The binder covered a surface of β-strands and connecting loops on YwqK, the antitoxin of the YwqJK toxin-antitoxin module from Nocardiopsis. Acidic, basic and aromatic side chains all lay within this footprint.

Target sequence, possibly one domain of the protein: MNEEGLDYNYDENLTLYKGSPFTGQAVERNSKGNIVELATYKKGIEHGLQKSWHPEGDIKSEGFTNSGIACGVWKSWFPNGQISEETEFDASGNRIYLRQWNISGEITREEYFHERLAPPITPEEQ

Starting minibinder, 63 residues: MFDRGGLRFDFLAVDEDGNFLYPPRVQVLRNATPEEREEAERINKELLRLYYRRKMERRKARR

In silico complex, binder last:
């Protein structure tokens, strides 16, 4: 459905449709009519596939949420289609892996954040 | 992203325009105290409100 019928209850952190918690998918369009966001909800909470697009229609981001928390692999792209970021969250929403690229396709960052062994790979100079 | 005590402030979800790609969260590390866990819960509730406020503002501003 189009996002125009959705509202948000800040006390309960729920997305509503006609006063009730929304279940389903909603798309959002920019002023040119291009889809820029797709969000999947279950009982008012983002749950399932989430996507966004750059204004001219190229994929910008994609991933899944579990009851409002990012989970699994998330990817982001520059407008030219080059992947800009790949990251992974565990079932509790902890980031366990991150890789980033520049627009030329070169890796600029790669880190592992295991909860028990989560040393950052960026320098931790004091 | 930075750590403070037993909490990790992971706000890498923000794009170059200041928009969240997914809800930001404070993560609880294995050595967090009970007080830090309670603080993270409170902060994460506020972050979710901020996430949806920003999302609603984007919807209102789109042409």
């Amino acid at each position: 459905m189009n996002e125009e019928g959705l509202d948000y209850n800040y006390d309960e952190n729920l997305t509503l449709y006609k006063g009730s918690p929304f279940t389903g998918q909603a798309v959002e369009r920019n002023s040119k009519g291009n889809i820029v966001e797709l969000a999947t909800y279950k009982k008012g909470i983002e749950h399932g596939l989430q996507k966004s697009w750059h204004p001219e229609g190229d994929i910008k981001s994609e991933g899944f949420t579990n009851s409002g928390i990012a989970c699994g692999v998330w990817k982001s792209w520059f407008p030219n289609g080059q992947i800009s970021e790949e990251t992974e969250f565990d079932a509790s929403g902890n980031r366990i892996y991150l890789r980033q690229w520049n627009i030329s396709g070169e890796i600029t960052r790669e880190e592992y954040f295991h909860e028990r062994l989560a040393p950052p790979i960026t320098p931790e100079e004091q | 992203m930075f750590d403070r005590g037993g909490l990790r402030f992971d706000f890498l979800a923000v794009d170059e325009d200041g928009n969240f790609l997914y809800p930001p969260r404070v993560q609880v590390l294995r050595n967090a105290t009970p007080e830090e866990r309670e603080e993270a819960e409170r902060i994460n509730k506020e972050l979710l409100r901020l996430y949806y406020r920003r999302k609603m503002e984007r919807r209102k501003a789109r042409r």

The binder's long, loop-rich N-terminal stretch ran past target Lys60, Trp74, Arg95 and Phe113, while its helix faced target Tyr8, Tyr10, Glu28, Glu37 and Glu46. All structures were computed, and the effects on binding are estimates that no experiment has checked. A script chose the substitutions, all in the binder, and each mutant was built on and compared with the best design so far, called the working design.

The first mutant was Arg8Lys+Tyr51Trp+Arg63Phe. Strand residue Arg8 had grazed target Phe113, helix residue Tyr51 had lain against and hydrogen-bonded to target Glu46, and terminal Arg63 had no steady partner. The models suggested less avid binding. Lys8 paired with target Glu111 but came near the like charge of target Arg116, and Trp51 kept the hydrogen bond without the packing. Either drawback could have contributed.

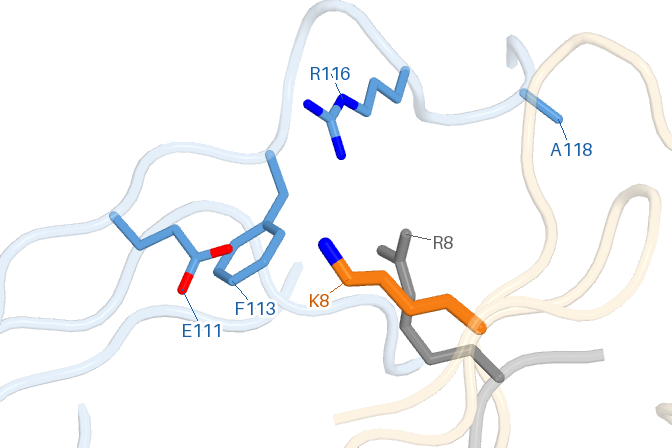
Arg8Lys beside target Glu111, Phe113 and Arg116, with the old side chain gray, the new one orange and target residues blue. The close-ups each come from a single predicted structure, whose polar contacts are dashed; the text goes by what most predictions agree on, which may be fewer bonds.

Val28Asn+Arg59Trp+Arg62Tyr changed a loop valine with no steady contact and two helix arginines that formed salt bridges with target Glu28. Predicted binding dropped. Trp59 lay against target Glu3, Leu6 and Glu28, and Tyr62 against target Arg29 and Asn30. Aromatic packing probably could not replace charge pairing on this acidic patch.

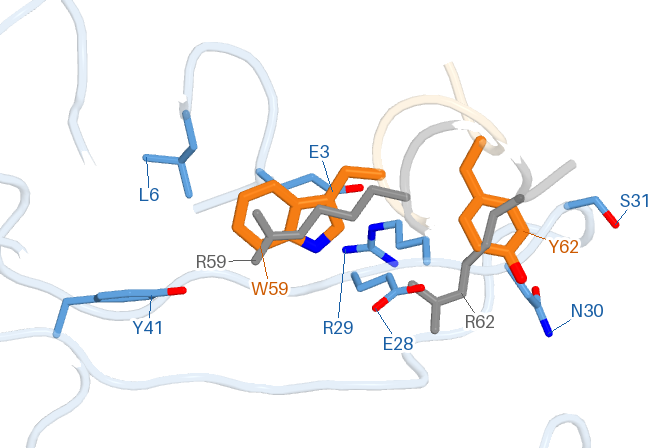
Arg59Trp and Arg62Tyr near target Glu3, Leu6, Glu28, Arg29 and Asn30.

In Phe11Leu+Arg49Lys, loop residue Phe11 had no lasting partner, while helix residue Arg49 had hydrogen-bonded to the backbone of target Tyr10. Contact with the target was expected to persist essentially unchanged, so the working design stayed. Lys49 only brushed target Tyr8, Tyr10 and Asn13, which suggested that the hydrogen bond was dispensable.

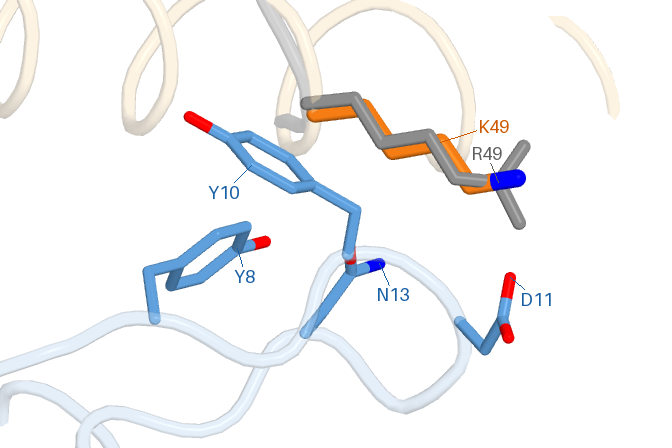
Arg49Lys near target Tyr8, Tyr10 and Asn13.

Arg8Lys+Leu48Met altered the arginine that skimmed target Phe113 and a helix leucine resting on target Asn13. In modelled binding it was neither a gain nor a loss, and it was not kept. Lys8 settled against Phe113 and Met48 against target Gly68. This made Lys8 a less likely cause of the first mutant's decline.

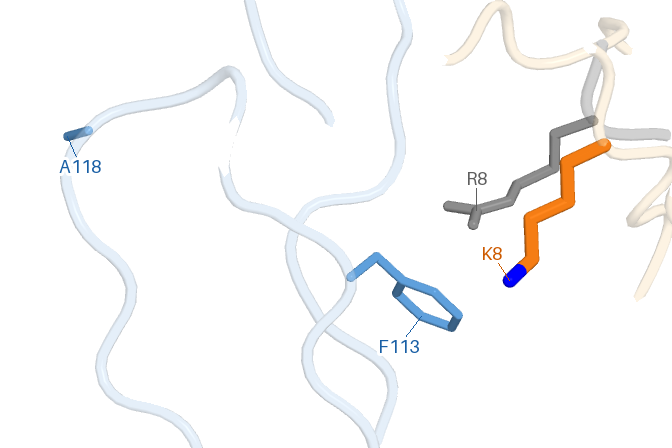
Arg8Lys with target Phe113 and Ala118.

Met1Phe+Asp10Asn replaced the N-terminal methionine, which touched target Phe113, and a loop aspartate salt-bridged to target Arg95. The binder was predicted to hold the target less avidly. Phe1 still met Phe113 and Asn10 still touched Arg95, but a neutral amide cannot form an ion pair, so the missing charge was the likelier cause.

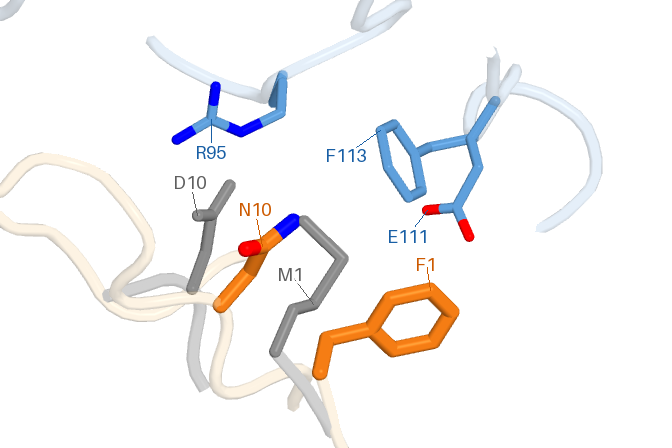
Met1Phe and Asp10Asn beside target Arg95, Glu111 and Phe113.

Pro23Tyr+Gln27Tyr involved two loop positions. Pro23 had lightly touched target Glu46 and Gly68, and Gln27 had lain against target Asn94 and hydrogen-bonded to the backbone of target Gly93. Computed binding fell. Tyr23 made fuller contact with the same partners, and Tyr27 kept the hydrogen bond while reaching target Leu117. The contacts did not explain the decline.

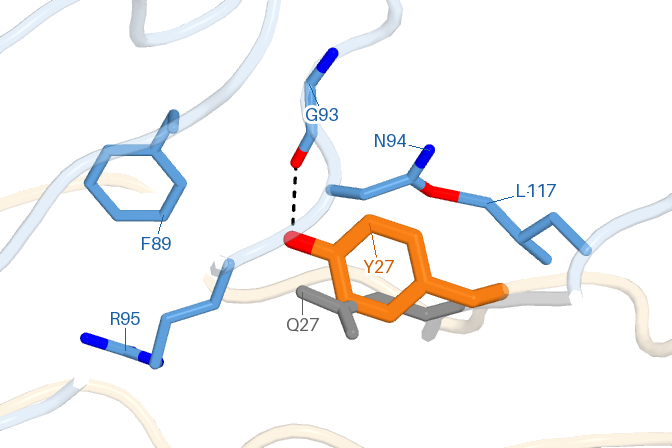
Gln27Tyr near target Gly93, Asn94 and Leu117.

Arg25Lys+Arg30Met+Arg53Leu exchanged loop arginines touching target Ile69 and Arg116, respectively, and a helix arginine lying on target Tyr10. The models indicated that contact should hold about steady, and the mutant was set aside. Lys25 hydrogen-bonded to target Asn94, Met30 made a backbone hydrogen bond with Arg116, and Leu53 still covered Tyr10. None of these arginines appeared essential in this pose.

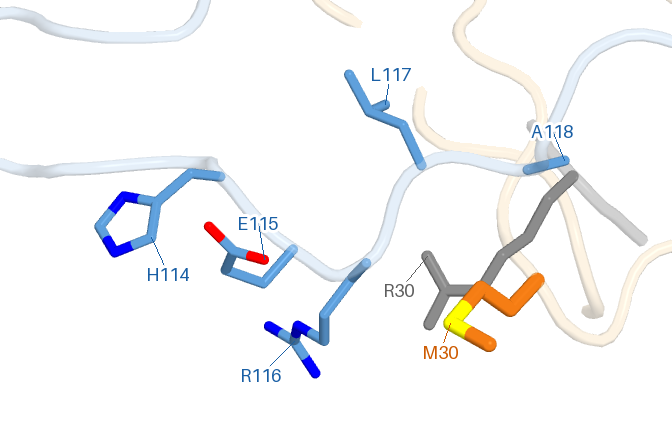
Arg30Met beside target Glu115, Arg116 and Leu117.

Arg30Pro+Asn31Asp changed the loop arginine next to target Arg116 and its neighbor, which had no steady contact. For predicted binding this was an improvement, and it became the working design. Pro30 stayed against Arg116, and Asp31 formed a salt bridge with it. Replacing a nearby like charge with an opposite one plausibly helped, and proline may have stiffened the loop, but their effects were not separated.

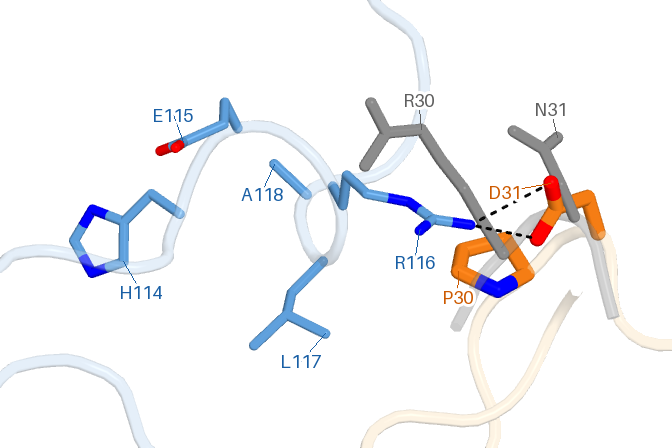
Arg30Pro and Asn31Asp beside target Glu115, Arg116 and Leu117.

Glu38Ala+Arg49Lys combined a helix position lacking target contact with the arginine that lay on target Tyr10 and bonded to its backbone. The binder was expected to bind much as before, and neither substitution was kept. Lys49 retained the packing without the hydrogen bond, which again seemed to matter little.

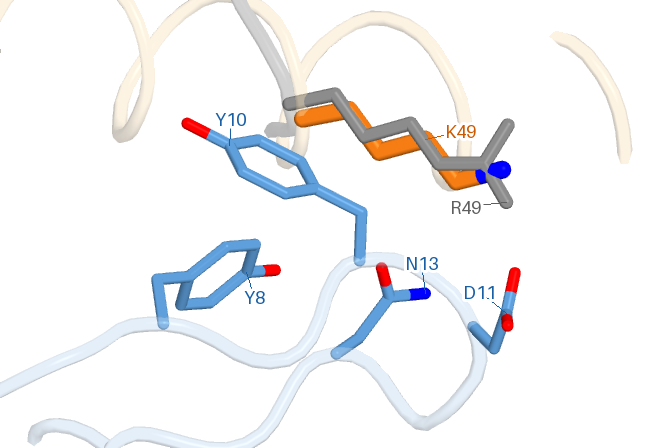
Arg49Lys with target Tyr8, Tyr10 and Asn13.

In Val14Leu+Met56Ala, the loop valine had no regular partner and the helix methionine had rested on target Tyr8. Modelled binding stayed level, leaving the working design in place. Ala56 only grazed target Tyr10, while binder Lys55 gained a hydrogen bond to target Tyr41. A long side chain at 56 seemed unnecessary.

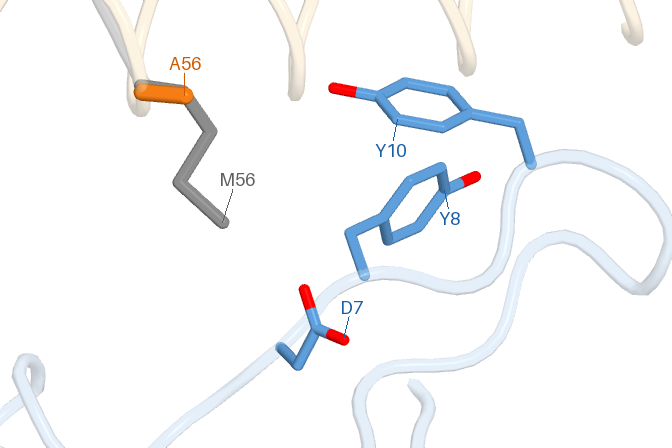
Met56Ala near target Asp7, Tyr8 and Tyr10.

Arg58Lys+Arg59His targeted the helix's salt bridges, from Arg58 to target Glu37 and from Arg59 to target Glu3 and Glu28. Contact was predicted to weaken. Lys58 switched to Glu28, and His59 hydrogen-bonded to Glu3 but made no ion pair. Histidine, shorter and mostly neutral, was probably a poor match for the glutamates.

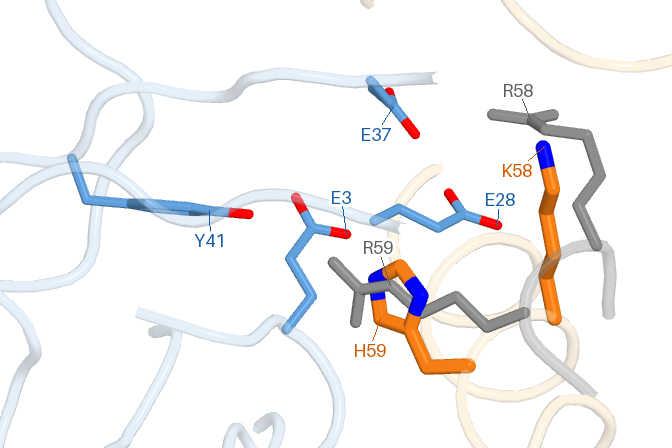
Arg58Lys and Arg59His among target Glu3, Glu28, Glu37 and Tyr41.

Before Leu29Asp+Lys45Arg+Met56Ala, loop residue Leu29 had touched target Arg116, helix residue Lys45 had skimmed target Asp11 and Asn13, and Met56 had lain on target Tyr8. In computed binding the mutant was a step forward, and it became the working design. Asp29 and Arg45 found no steady partners, and Ala56 sat against Tyr8. The pose shifted, bringing binder Tyr22 against target Glu85 and letting binder Gln27 hydrogen-bond to the backbone of target Arg95. The gain may have come from this reseating, which could not be traced to one substitution.

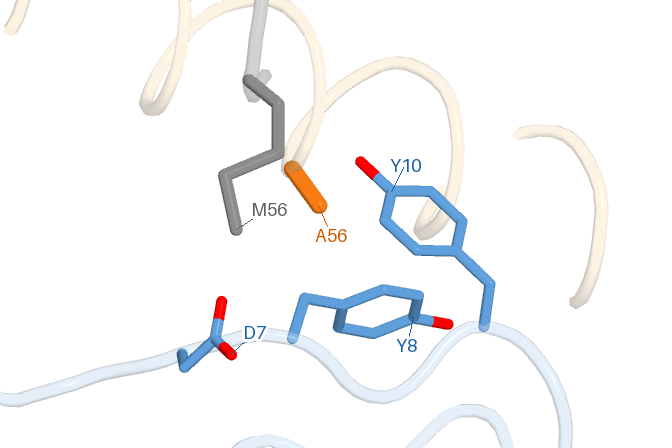
Met56Ala beside target Asp7, Tyr8 and Tyr10.

Arg8Glu+Asp10Gly+Arg59Gln altered three charged residues. Arg8 had been paired with target Glu111, Asp10 with target Arg95, and Arg59 with target Glu37 and Glu46. The models pointed to less avid binding. Glu8 and Gly10 lost steady contact, and Gln59 offered Glu37 a hydrogen bond in place of a salt bridge. Lost charge complementarity was the likely reason, though binder Tyr22 also lost its hydrogen bond to Arg95.

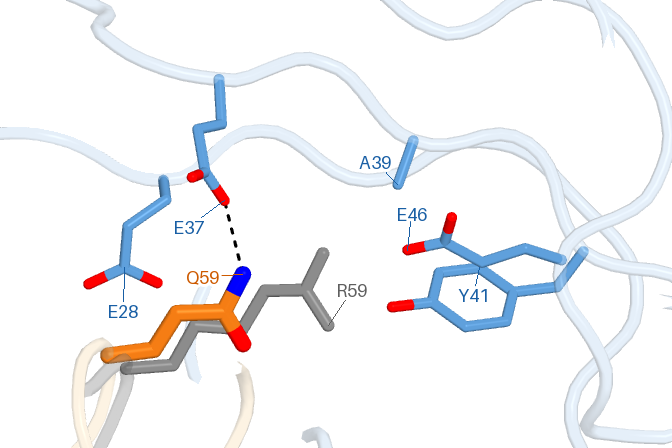
Arg59Gln among target Glu28, Glu37, Tyr41 and Glu46.

In Gln27Trp+Arg63Leu, the glutamine had touched target Phe113 and bonded to the backbone of target Arg95. The terminal arginine had by now acquired salt bridges to target Glu3 and Glu28 and a hydrogen bond to the backbone of target Leu6. Predicted binding declined. Trp27 lay against target His114 instead, and Leu63 had no partner. Either loss of polar contacts could have been responsible.

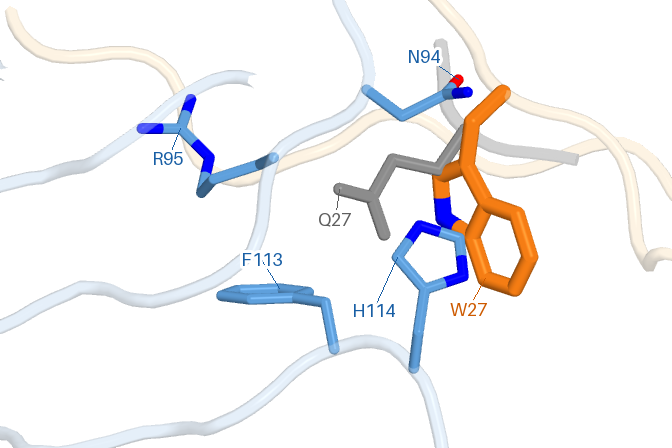
Gln27Trp near target Arg95, Phe113 and His114.

Asp29Ser+Arg49Lys changed a loop residue without steady contact and an arginine that now only brushed target Asn13. Contact was expected to remain about the same, and the mutant was not adopted. Ser29 found no partner and Lys49 rested on Asn13. The charge at 29 apparently added little.

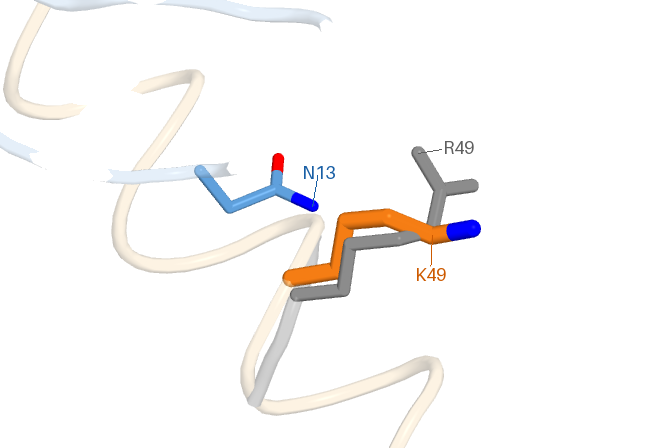
Arg49Lys beside target Asn13.

Gln27Met+Leu48Met replaced the glutamine bonded to the backbone of target Arg95 and a leucine that grazed target Gly68 and Ile69. In predicted binding it was a large step backward. Met27 touched target Gly93 and Asn94 without hydrogen bonding, and Met48 lay on Gly68. Binder Tyr52 and Arg53 also lost their hydrogen bonds to the target backbone. Since Leu48Met had been tolerated earlier, suspicion fell on the missing amide at 27, although that comparison predated the shift in pose.

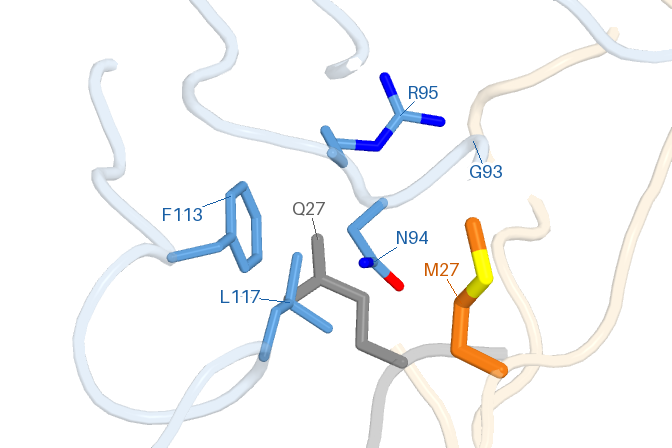
Gln27Met near target Gly93, Asn94, Arg95 and Phe113.

Arg25Lys+Arg59Tyr+Arg63Val changed the loop arginine lying on target Ile69 and Gly93, along with the arginines that together paired with target Glu3, Glu28, Glu37 and Glu46. The binder was predicted to bind far less avidly. It could not be placed reliably on the target, so no new contacts could be read. Lys25 had been tolerated before, making the loss of charge at 59 and 63 the more plausible cause.

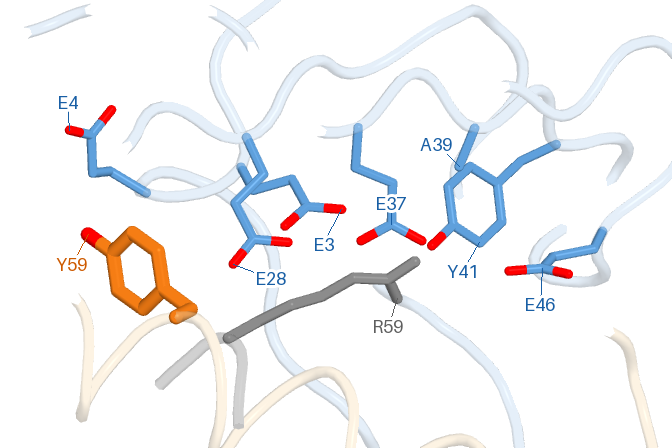
Arg59Tyr with target Glu3, Glu28, Glu37, Tyr41 and Glu46.

In Leu12Ser+Arg49Lys, the loop leucine no longer had a steady partner, and the arginine made only glancing contact with target Asn13. Computed binding rose, and the mutant became the working design. Ser12 hydrogen-bonded to target Gln100 and Arg109, binder Asp10 moved its salt bridge from target Arg95 to Arg109, and Lys49 rested on Asn13. Mutants carrying Arg49Lys had repeatedly stayed level, so serine probably supplied the gain, its small hydroxyl suiting this polar site.

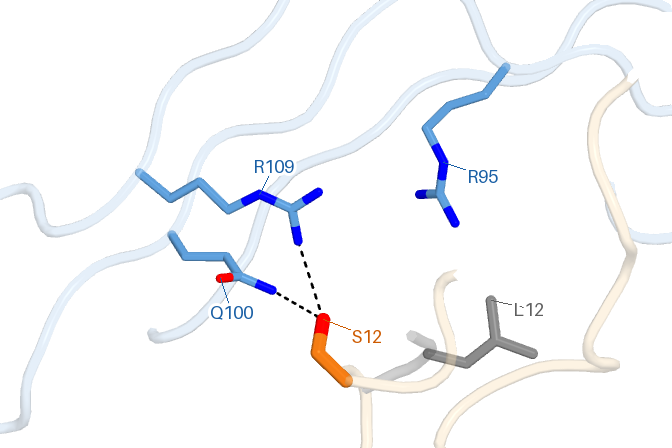
Leu12Ser beside target Arg95, Gln100 and Arg109.

Glu16Arg+Arg53Phe+Arg62Ile spanned the loop and the helix. Glu16 had touched target Pro79, Arg53 had lain on target Tyr8 and Tyr10 while bonding to Asn13 and the Tyr10 backbone, and Arg62 had paired with target Glu37. Contact was predicted to weaken sharply. Arg16 only skimmed target Phe78, Phe53 kept just Tyr10, and Ile62 touched target Asn30. The pose shifted, and binder Ser12 lost target Gln100. Removing the helix's polar contacts may have unseated the binder, though the charge reversal at 16 could also have contributed.

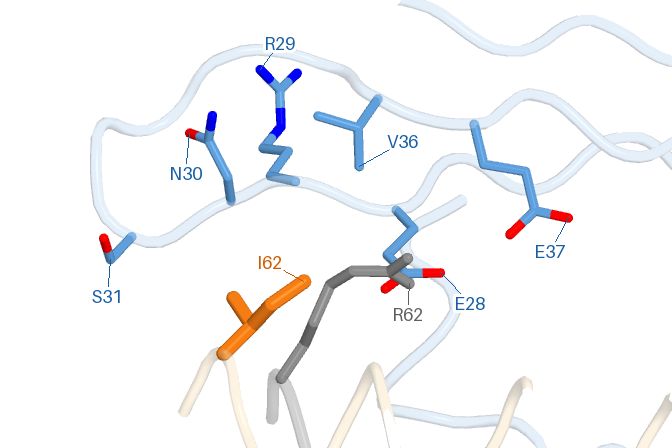
Arg62Ile near target Glu28, Asn30, Val36 and Glu37.

The best design overall carried Leu12Ser+Leu29Asp+Arg30Pro+Asn31Asp+Lys45Arg+Arg49Lys+Met56Ala. It was predicted to bind far better than the start, with a confidently modelled interface.

Final sequence: MFDRGGLRFDFSAVDEDGNFLYPPRVQVDPDATPEEREEAERINRELLKLYYRRKAERRKARR

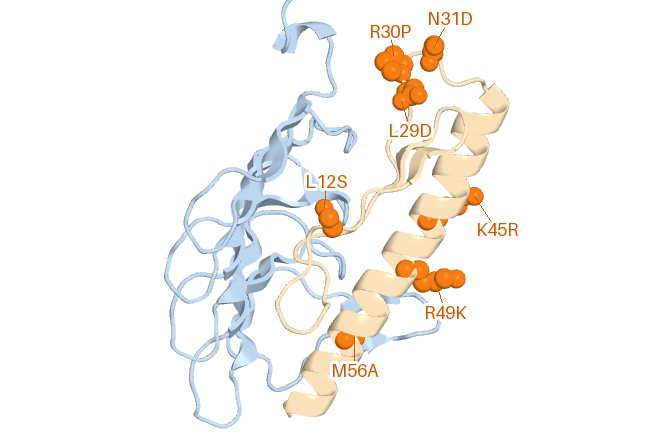
The final complex, with the target pale blue, the binder pale orange and side chains that differ from the start as orange spheres.

The predictions favored a positively charged C-terminal end, with binder Lys55, Arg59, Arg62 and Arg63 facing target Glu3, Glu28, Glu37 and Glu46. Every mutant that replaced Arg59, Arg62 or Arg63 fared worse, though always alongside other substitutions. Nearby, binder Arg53 engaged target Tyr8, Tyr10 and Asn13, and alanine sufficed at 56.

In the N-terminal stretch, the models favored an acid at binder position 10 and a small hydroxyl at 12 for target Arg109 and Gln100, and glutamine at 27 for the backbone of target Gly93 and Arg95. The Pro30 and Asp31 pair was also favored, although its contacts with target Arg116 did not last into the final model. Binder Tyr22, set against target Trp74, Glu85, Thr87 and Phe89, Tyr52 on target Glu46 and Gly68, and Asp15 paired with target Lys60 also carried the interface, but were never varied. The predictions argued mainly against neutralizing paired charges and against putting aromatic or hydrophobic side chains at binder positions 27, 59, 62 and 63.